How does a binder cover a patch of exposed aromatic and aliphatic side chains while also satisfying the polar and charged groups beside them? Burying a hydrophobic group is usually favorable, but burying a polar one carries a cost unless a new partner replaces the water it loses. This is the problem posed by a site on the strands and loops of an alkaline proteinase inhibitor/outer membrane lipoprotein Omp19 domain-containing protein from Rhodobacterales. Our binder is a nanobody of 126 residues. Every interface here is predicted, and every change in binding is computed rather than measured.

The target sequence is: MRWSFLIVALWASPALASCPDPDLGGASYAAVGPDLIVPKNWDVRAVGQHPAPCEDWAEIGIAAGNLDGFLPAAPTAVFELDEMGPHILMVMARAECNPVLAVRSGDGLWHFGQTANGREEVTLWGAPNGALQVWVGAATREGCDGTVTLETFDR

The starting nanobody is: QVQLVESGGGLVQPGGSLRLSCAASGFSMATSNNYIMGWFRQAPGQGLEAVAAIYSDGGQTYYADSVKGRFTISRDNSKNTLYLQMNSLRAEDTAVYYCAALIYDYDSGGRRHLYWGQGTLVTVSS

The predicted pose of the binder on its target:
């Protein structure tokens, strides 16, 4: 009579981050305002696990009314911006899976994408230097490959 | 051609109010659906500072922290004019104020063009 010990591992789900967490890191890049007059692209994965909008965003001054879908906890990309000066900055996310875009600029302000023909856009009126944190999610949990584009305007 | 012309600058006492206007021509604020308009300012010896912006779609606004609660951006589409209502003015609000517009051009594959006004001087002094 052979006794087989069946070890049932109960997988405790990791504690879910409540929403996009600006304390987490992501893929890191550097850019300067003048160089972005010619738009630059980065390949990303548009995917997330956390429903948006987050309930506490209104408390920190975030107007997220059109944001619908899923965002990752960690930034998809972090851009270290310098020489931004008086530039207007556009952040665009393109993906086949209806991307969801959230951006936190170096001054700590949140910005949320607006839909433009299958892509999401954020425009910062006077983009600050420092870390530009970008979250690219999707309308569904499956996600897809996508692109982030940065472009600046100064004239 | 798109042109922006500011007016309404002048001398005002601290605590006072002023309304800036930006008359737009060469595009229609009423029928255009993908533009952002707003204000920058430049104080003496300083760089440009973003002040406020309004988006064509949905009427979303941006305000710099230094002006939040004191300044209000608005538009009147029938007059093709952008406004900045400035209340509770302070000495540090003294600057040349510039109107700017970022206008989407569908014919250029989604490219945007930035236009600037000439500026109007606001002086806040006793």
């Amino acid at each position: 009579m052979r006794w087989s010990f069946l070890i049932v591992a109960l997988w405790a789900s990791p504690a879910l981050a409540s929403c996009p967490d600006p304390d987490l890191g992501g893929a890191s890049y550097a850019a300067v305002g003048p160089d972005l007059i010619v738009p630059k692209n980065w390949d990303v994965r548009a995917v997330g696990q956390h429903p948006a909008p987050c309930e506490d965003w209104a408390e920190i001054g975030i107007a997220a009314g059109n944001l619908d879908g899923f965002l990752p906890a960690a930034p998809t990309a972090v851009f270290e911006l310098d020489e931004m000066g008086p530039h207007i900055l556009m952040v665009m996310a393109r993906a086949e899976c209806n991307p969801v875009l959230a951006v936190r600029s170096g001054d700590g302000l949140w910005h949320f994408g607006q839909t433009a023909n299958g892509r999401e856009e954020v425009t910062l009126w006077g983009a600050p230097n420092g870390a530009l944190q970008v979250w690219v999610g999707a309308a569904t949990r499956e996600g897809c490959d996508g692109t982030v584009t940065l472009e600046t305007f100064d004239r | 051609q798109v042109q922006l012309v500011e007016s309404g600058g002048g001398l005002v006492q601290p605590g006072g109010s002023l309304r800036l206007s930006c008359a737009a021509s060469g595009f229609s604020m009423a029928t255009s659906n993908n533009y952002i308009m707003g204000w920058f300012r430049q104080a003496p010896g300083q760089g440009l500072e973003a002040v406020a912006a309004i988006y064509s779609d949905g009427g979303q606004t941006y305000y710099a922290d230094s002006v939040k609660g004191r300044f209000t951006i608005s538009r009147d589409n029938s007059k093709n004019t952008l406004y900045l209502q400035m209340n509770s003015l302070r000495a540090e609000d003294t600057a040349v104020y510039y109107c700017a517009a970022l206008i989407y051009d569908y014919d250029s594959g989604g490219r945007r063009h930035l236009y600037w006004g000439q500026g109007t001087l606001v002086t806040v002094s006793s």

Numbering runs sequentially along each chain and follows no antibody scheme. At the start, the binder's Ile36, Phe40, Ala50, Ala53, Tyr62 and Ala100 surround the target's Trp125, while CDR3 lies across the target's Ile88, Met90 and Phe153. Each mutant is compared with the parent, meaning the best design so far.

We begin with Arg112His in CDR3, and the modelled interaction gets stronger. Arginine rests against the target's Met90 and Phe153 and forms a salt bridge with its Glu121. Histidine gives up the salt bridge but keeps both hydrophobic contacts, so a flat ring may suit this surface better than a flexible, charged chain. This mutant becomes the parent.

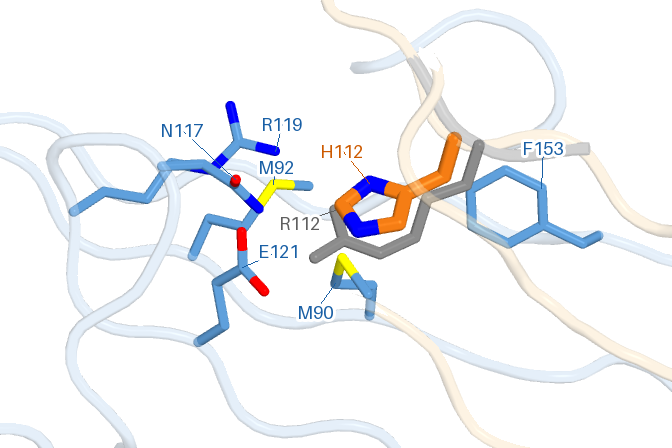
Arg112His is shown near the target's Met90, Glu121 and Phe153, with the old side chain gray, the new one orange and target residues blue. These views use one predicted model apiece and draw its polar contacts as dashes; the text goes by what most predictions agree on, which may be fewer bonds.

Combining Tyr106Ala and His112Val, both in CDR3, makes the modelled interaction weaker. Position 106 loses a glancing contact with the target's Asn117, while valine at 112 still meets Met90 and Phe153. This mutant alone cannot tell us which replacement is responsible, and neither is kept.

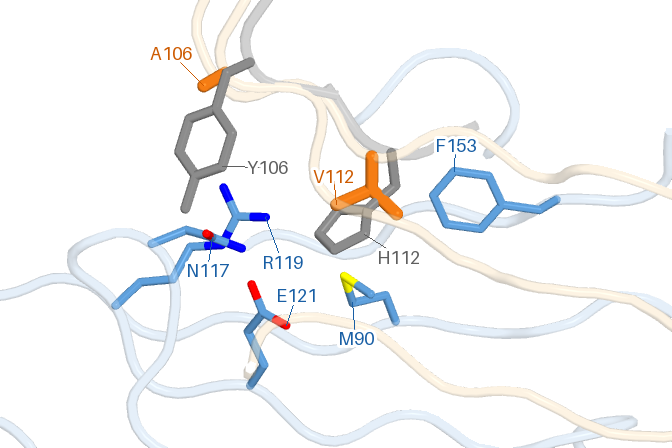
His112Val and Tyr106Ala appear with the target's Met90, Asn117 and Phe153.

With His112Val alone, the modelled interaction gets much weaker. Both side chains touch the target's Met90 and Phe153, so the identity of the partners does not explain the loss. A short, branched side chain probably covers them less well than a ring. Valine could thus account for the preceding result, though it is unclear why the double mutant suffers less. His112 stays.

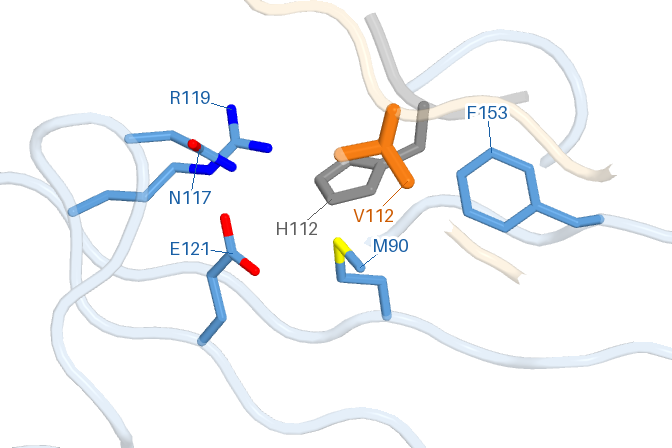
His112Val is drawn beside the target's Met90, Glu121 and Phe153.

The CDR2 pair Asp57Thr and Tyr62Val leaves the modelled interaction about the same. Threonine, like aspartate, only grazes the target's Gln114, and valine retains little of the tyrosine's contact with the target's Trp125. The ring at 62 seems dispensable, at least in this pairing. The parent is unchanged.

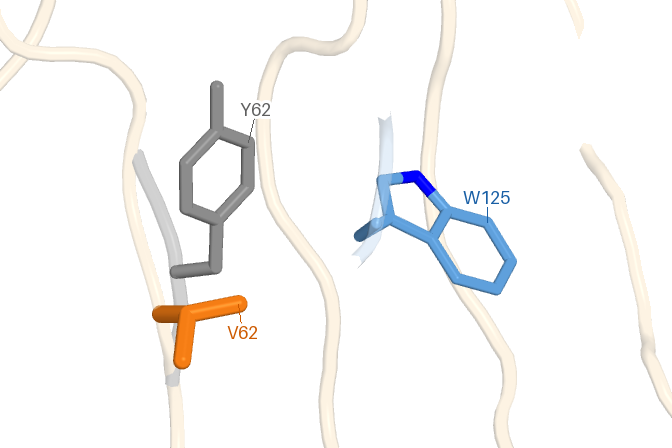
Tyr62Val is shown next to the target's Trp125.

Met37Ile together with Gly38Lys, in CDR1, weakens the modelled interaction greatly. Both original residues lightly touch the target's Trp125, but the mutant cannot be placed reliably on the target, so there are no new contacts to interpret. A long, charged lysine may not fit where glycine sits, although its effect is not isolated. Both replacements are dropped.

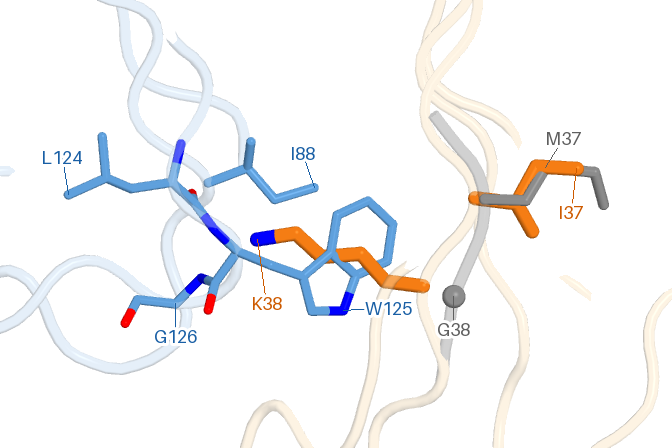
Gly38Lys and Met37Ile are laid onto the parent's pose, near the target's Ile88, Leu124, Trp125 and Gly126.

After Gln60Met in CDR2, the modelled interaction is essentially unchanged. Methionine lies against the target's Gln114, which glutamine only brushes in this parent. Closer contact between a nonpolar chain and a polar amide apparently offers little, and Gln60 remains.

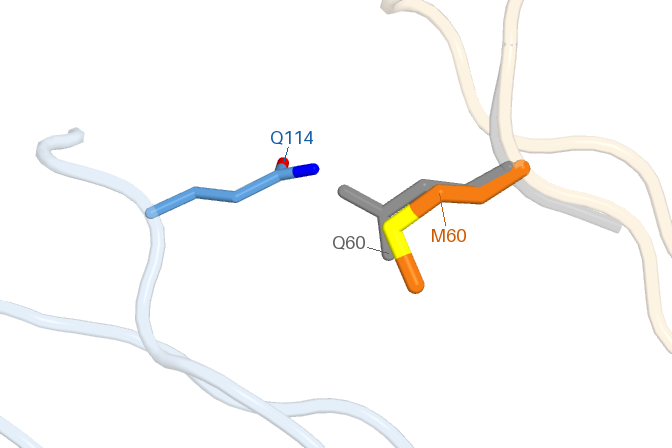
Gln60Met appears alongside the target's Gln114.

Leu102Trp in CDR3 gives a much weaker modelled interaction. Leucine contacts the target's Phe153, and tryptophan extends that reach to Ile88, Met90 and Thr123. Notice the neighbors, however: the binder's Phe40 loses its contact with Ile88, and its Leu114 loses Phe153. The large indole seems to displace side chains that already fit, so the parent keeps leucine.

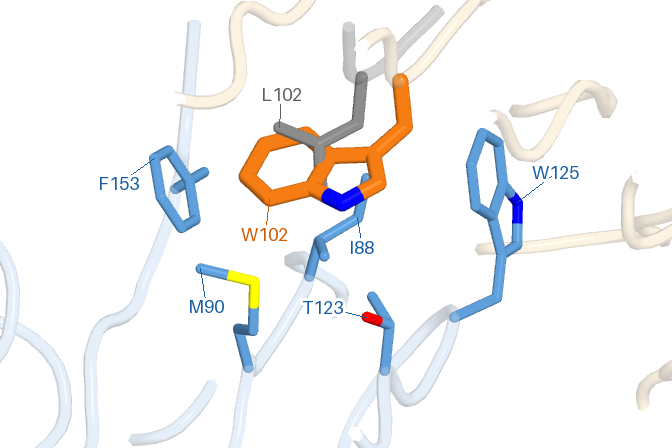
Leu102Trp is drawn among the target's Ile88, Met90, Thr123, Trp125 and Phe153.

When Gly38Ile in CDR1 accompanies Arg111Trp in CDR3, the modelled interaction gets far weaker. Isoleucine presses on the target's Trp125, and tryptophan exchanges arginine's faint contacts with the target's Pro39 and Glu151 for packing against its Val38 and Pro39. The whole binder shifts. Its Tyr55 and Tyr104 gain hydrogen bonds, but its Trp39 loses a backbone hydrogen bond to Trp125, and its Phe40 parts from the same residue. Crowding at 38 is a plausible but unproven cause. The mutant is set aside.

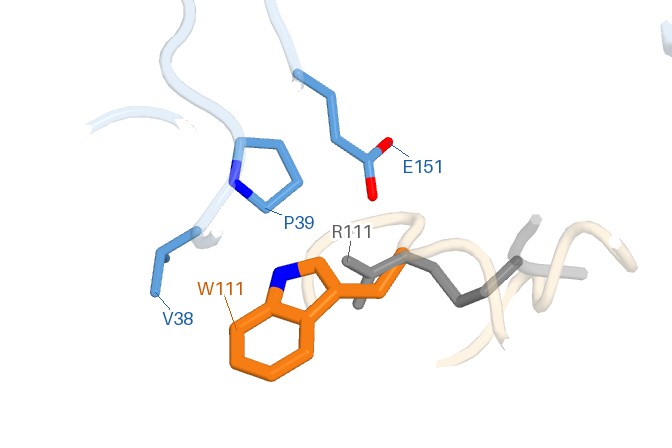
Arg111Trp is shown with the target's Val38, Pro39 and Glu151.

Tyr55Ala with Asp57Ser, in CDR2, makes no appreciable difference to the modelled interaction. Tyrosine lies on the target's Thr123 and hydrogen bonds to its backbone, whereas neither new residue holds a lasting contact. The binder's Leu114 also loses the target's Arg155. These losses do not explain the neutral result, though an exposed hydrogen bond may be worth little when water can replace it. We keep the parent.

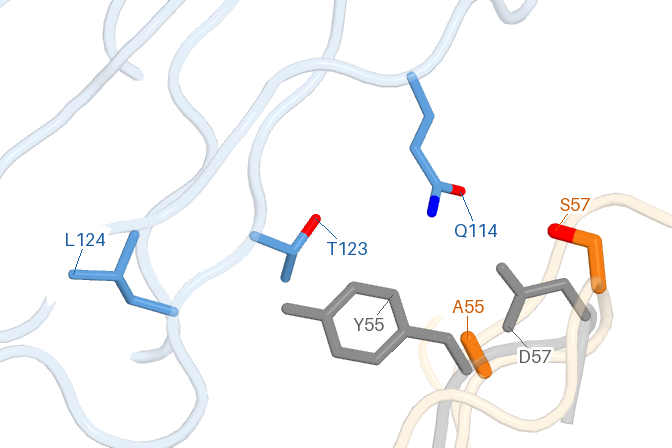
Tyr55Ala and Asp57Ser appear near the target's Gln114, Thr123 and Leu124.

With Thr31Ser in CDR1, the modelled interaction holds steady. Neither residue makes a persistent contact with the target, so removing a methyl group presumably changes little at the interface. Thr31 is retained.

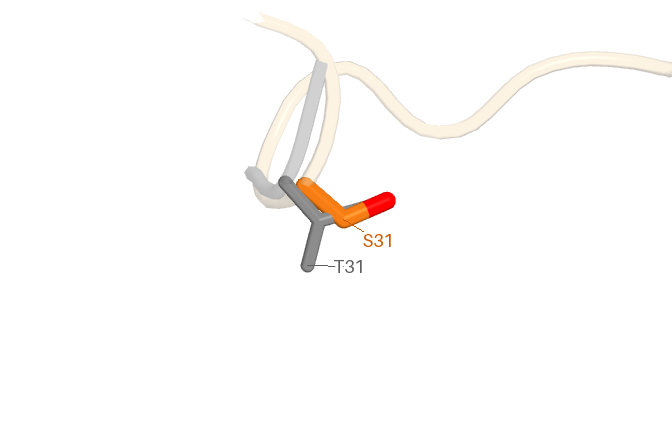
Thr31Ser is shown with no target residue close enough to draw.

Pairing Asp57Arg in CDR2 with His112Tyr in CDR3 makes the modelled interaction stronger. Aspartate skims the target's Gln114, and arginine adds only light contacts with Thr115 and Ala116. Tyrosine keeps histidine's contacts with the target's Met90 and Phe153, lies against Glu121, and hydrogen bonds to both Asn117 and Glu121. Elsewhere, the binder's Gln60 gains a hydrogen bond to Gln114, while its Leu114 loses Arg155.

Tyrosine offers a ring to the hydrophobic patch and a hydroxyl to its polar border, a combination that arginine, histidine and valine lack. That makes it the likelier source of the gain, but no mutant separates it from Arg57. Both replacements pass into the new parent.

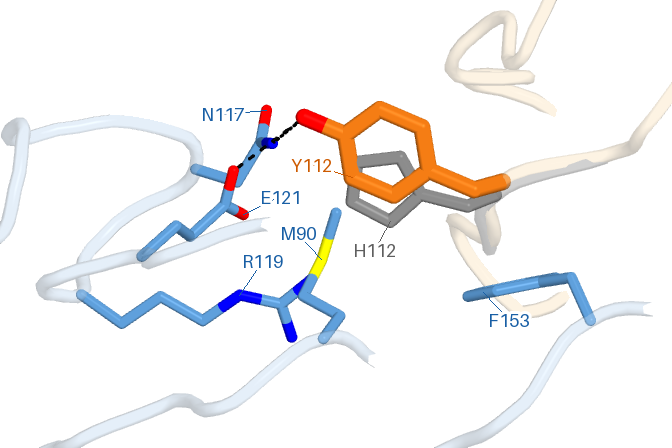
His112Tyr is drawn with the target's Met90, Asn117, Glu121 and Phe153.

Ser32Asn in CDR1 leaves the modelled interaction much as it was. Neither small polar side chain has a regular partner on the target, which fits the lack of effect. The replacement is not carried forward.

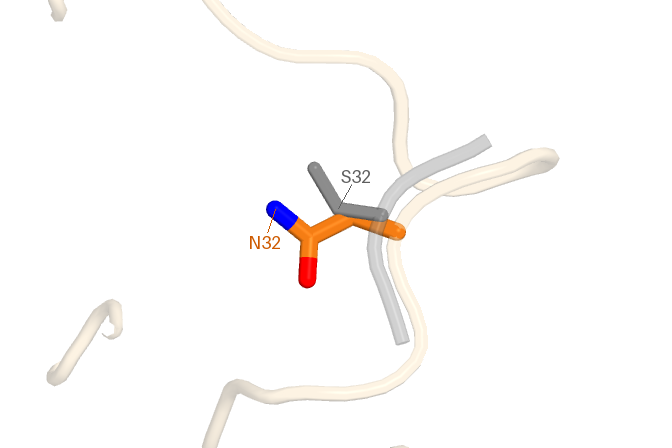
Ser32Asn appears without target residues, as none lies near enough.

The mutant carrying Ala53Val in CDR2 and Tyr104Thr in CDR3 has a much weaker modelled interaction. Valine still meets the target's Trp125, but the packing rearranges, with the binder's Tyr62 leaving that residue and its Leu102 arriving. Threonine hardly reaches the target's Asn117, on which tyrosine rests, and a new backbone hydrogen bond from the binder's Gly110 to the target's Arg119 does not compensate. Extra bulk at 53, lost contact at 104, or both may be responsible. Neither replacement is kept.

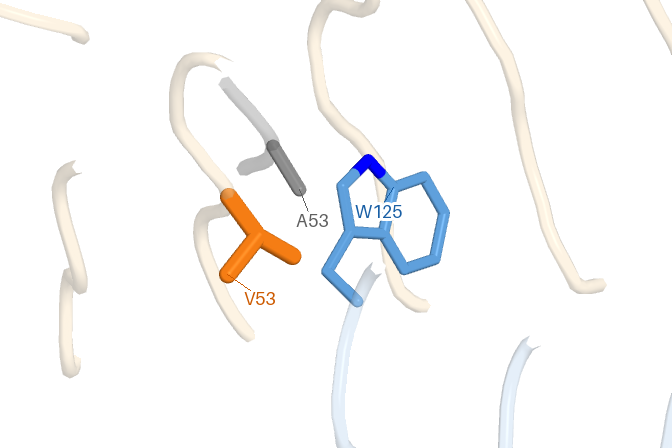
Ala53Val is shown against the target's Trp125.

Introducing Leu114Trp in CDR3 weakens the modelled interaction sharply. Leucine fits against the target's Ile88, Phe153 and Asp154, while the mutant has no trustworthy predicted arrangement. As at 102, the indole may be too large for the space. Leu114 stays.

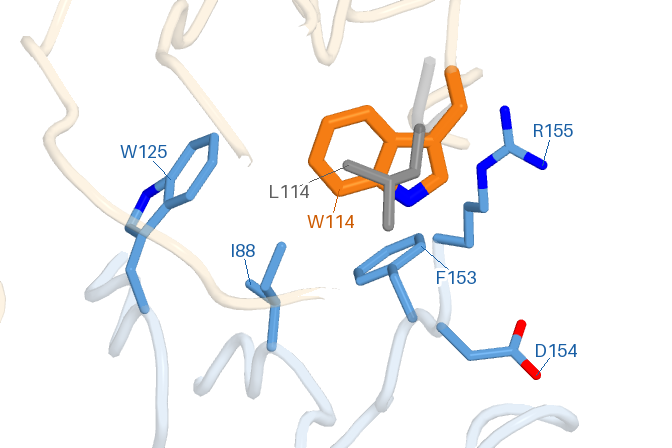
Leu114Trp appears with the target's Ile88, Phe153, Asp154 and Arg155.

For Gly38Arg in CDR1 with Tyr62Phe in CDR2, the modelled interaction gets much weaker. Both original residues adjoin the target's Trp125, and the mutant's position on the target is too uncertain to assign contacts. Position 62 tolerates valine in an earlier pairing, whereas every mutant that enlarges Gly38 fares badly. Suspicion therefore falls on arginine, although position 38 is never changed alone. The parent stands.

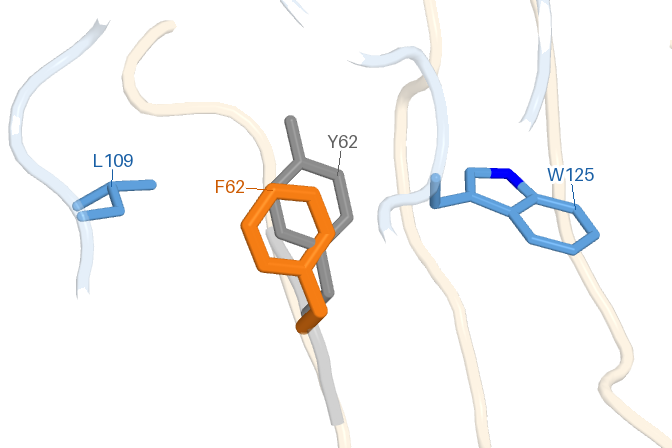
Tyr62Phe is laid onto the parent's pose beside the target's Leu109 and Trp125.

Asn34Tyr and Ile36Tyr, both in CDR1, together make the modelled interaction weaker. Position 34 trades a hydrogen bond to the target's Asn117 for packing against Ala116 and Asn117. Tyr36 keeps isoleucine's contact with the target's Trp125, adds Met90 and Thr123, and hydrogen bonds to Glu121 and Thr123. Yet the binder's Ala52 loses its backbone hydrogen bond to Trp125, and its Tyr55 no longer packs against Thr123. The added contacts seem not to repay the disturbance, and both replacements are discarded.

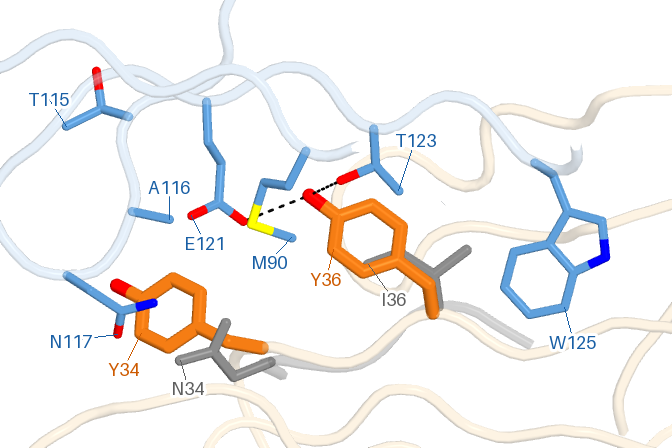
Ile36Tyr and Asn34Tyr are drawn with the target's Met90, Asn117, Glu121, Thr123 and Trp125.

The best design overall differs from the start by Asp57Arg and Arg112Tyr. Its interface is confidently predicted, and its modelled interaction is much stronger than that of the starting nanobody.

Its sequence is: QVQLVESGGGLVQPGGSLRLSCAASGFSMATSNNYIMGWFRQAPGQGLEAVAAIYSRGGQTYYADSVKGRFTISRDNSKNTLYLQMNSLRAEDTAVYYCAALIYDYDSGGRYHLYWGQGTLVTVSS

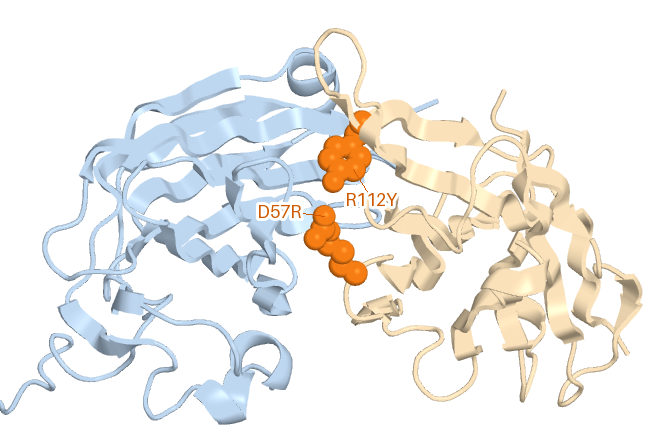
The whole final complex shows the target in pale blue and the binder in pale orange, with side chains that differ from the start as orange spheres.

What, then, does this target want? The predictions favor a close-fitting enclosure for its Trp125, built from the binder's Ile36, Phe40, Ala50, Ala53 and Ala100, with backbone hydrogen bonds from Trp39 and Ala52. Small residues appear preferable at binder positions 38 and 53, though that evidence comes from paired replacements. Over the target's Ile88, Met90 and Phe153, the predictions favor leucines at binder positions 102 and 114 and a ring at 112. In the best design that ring is a tyrosine, accompanied by Arg57, and it also hydrogen bonds to the target's Asn117 and Glu121.

Binder positions 31, 32, 55, 57, 60 and 62 each accept some change with little predicted effect. The predictions argue against valine at 112, tryptophan at 102 or 114, and added bulk around the target's Trp125, even where the larger side chain makes new contacts of its own.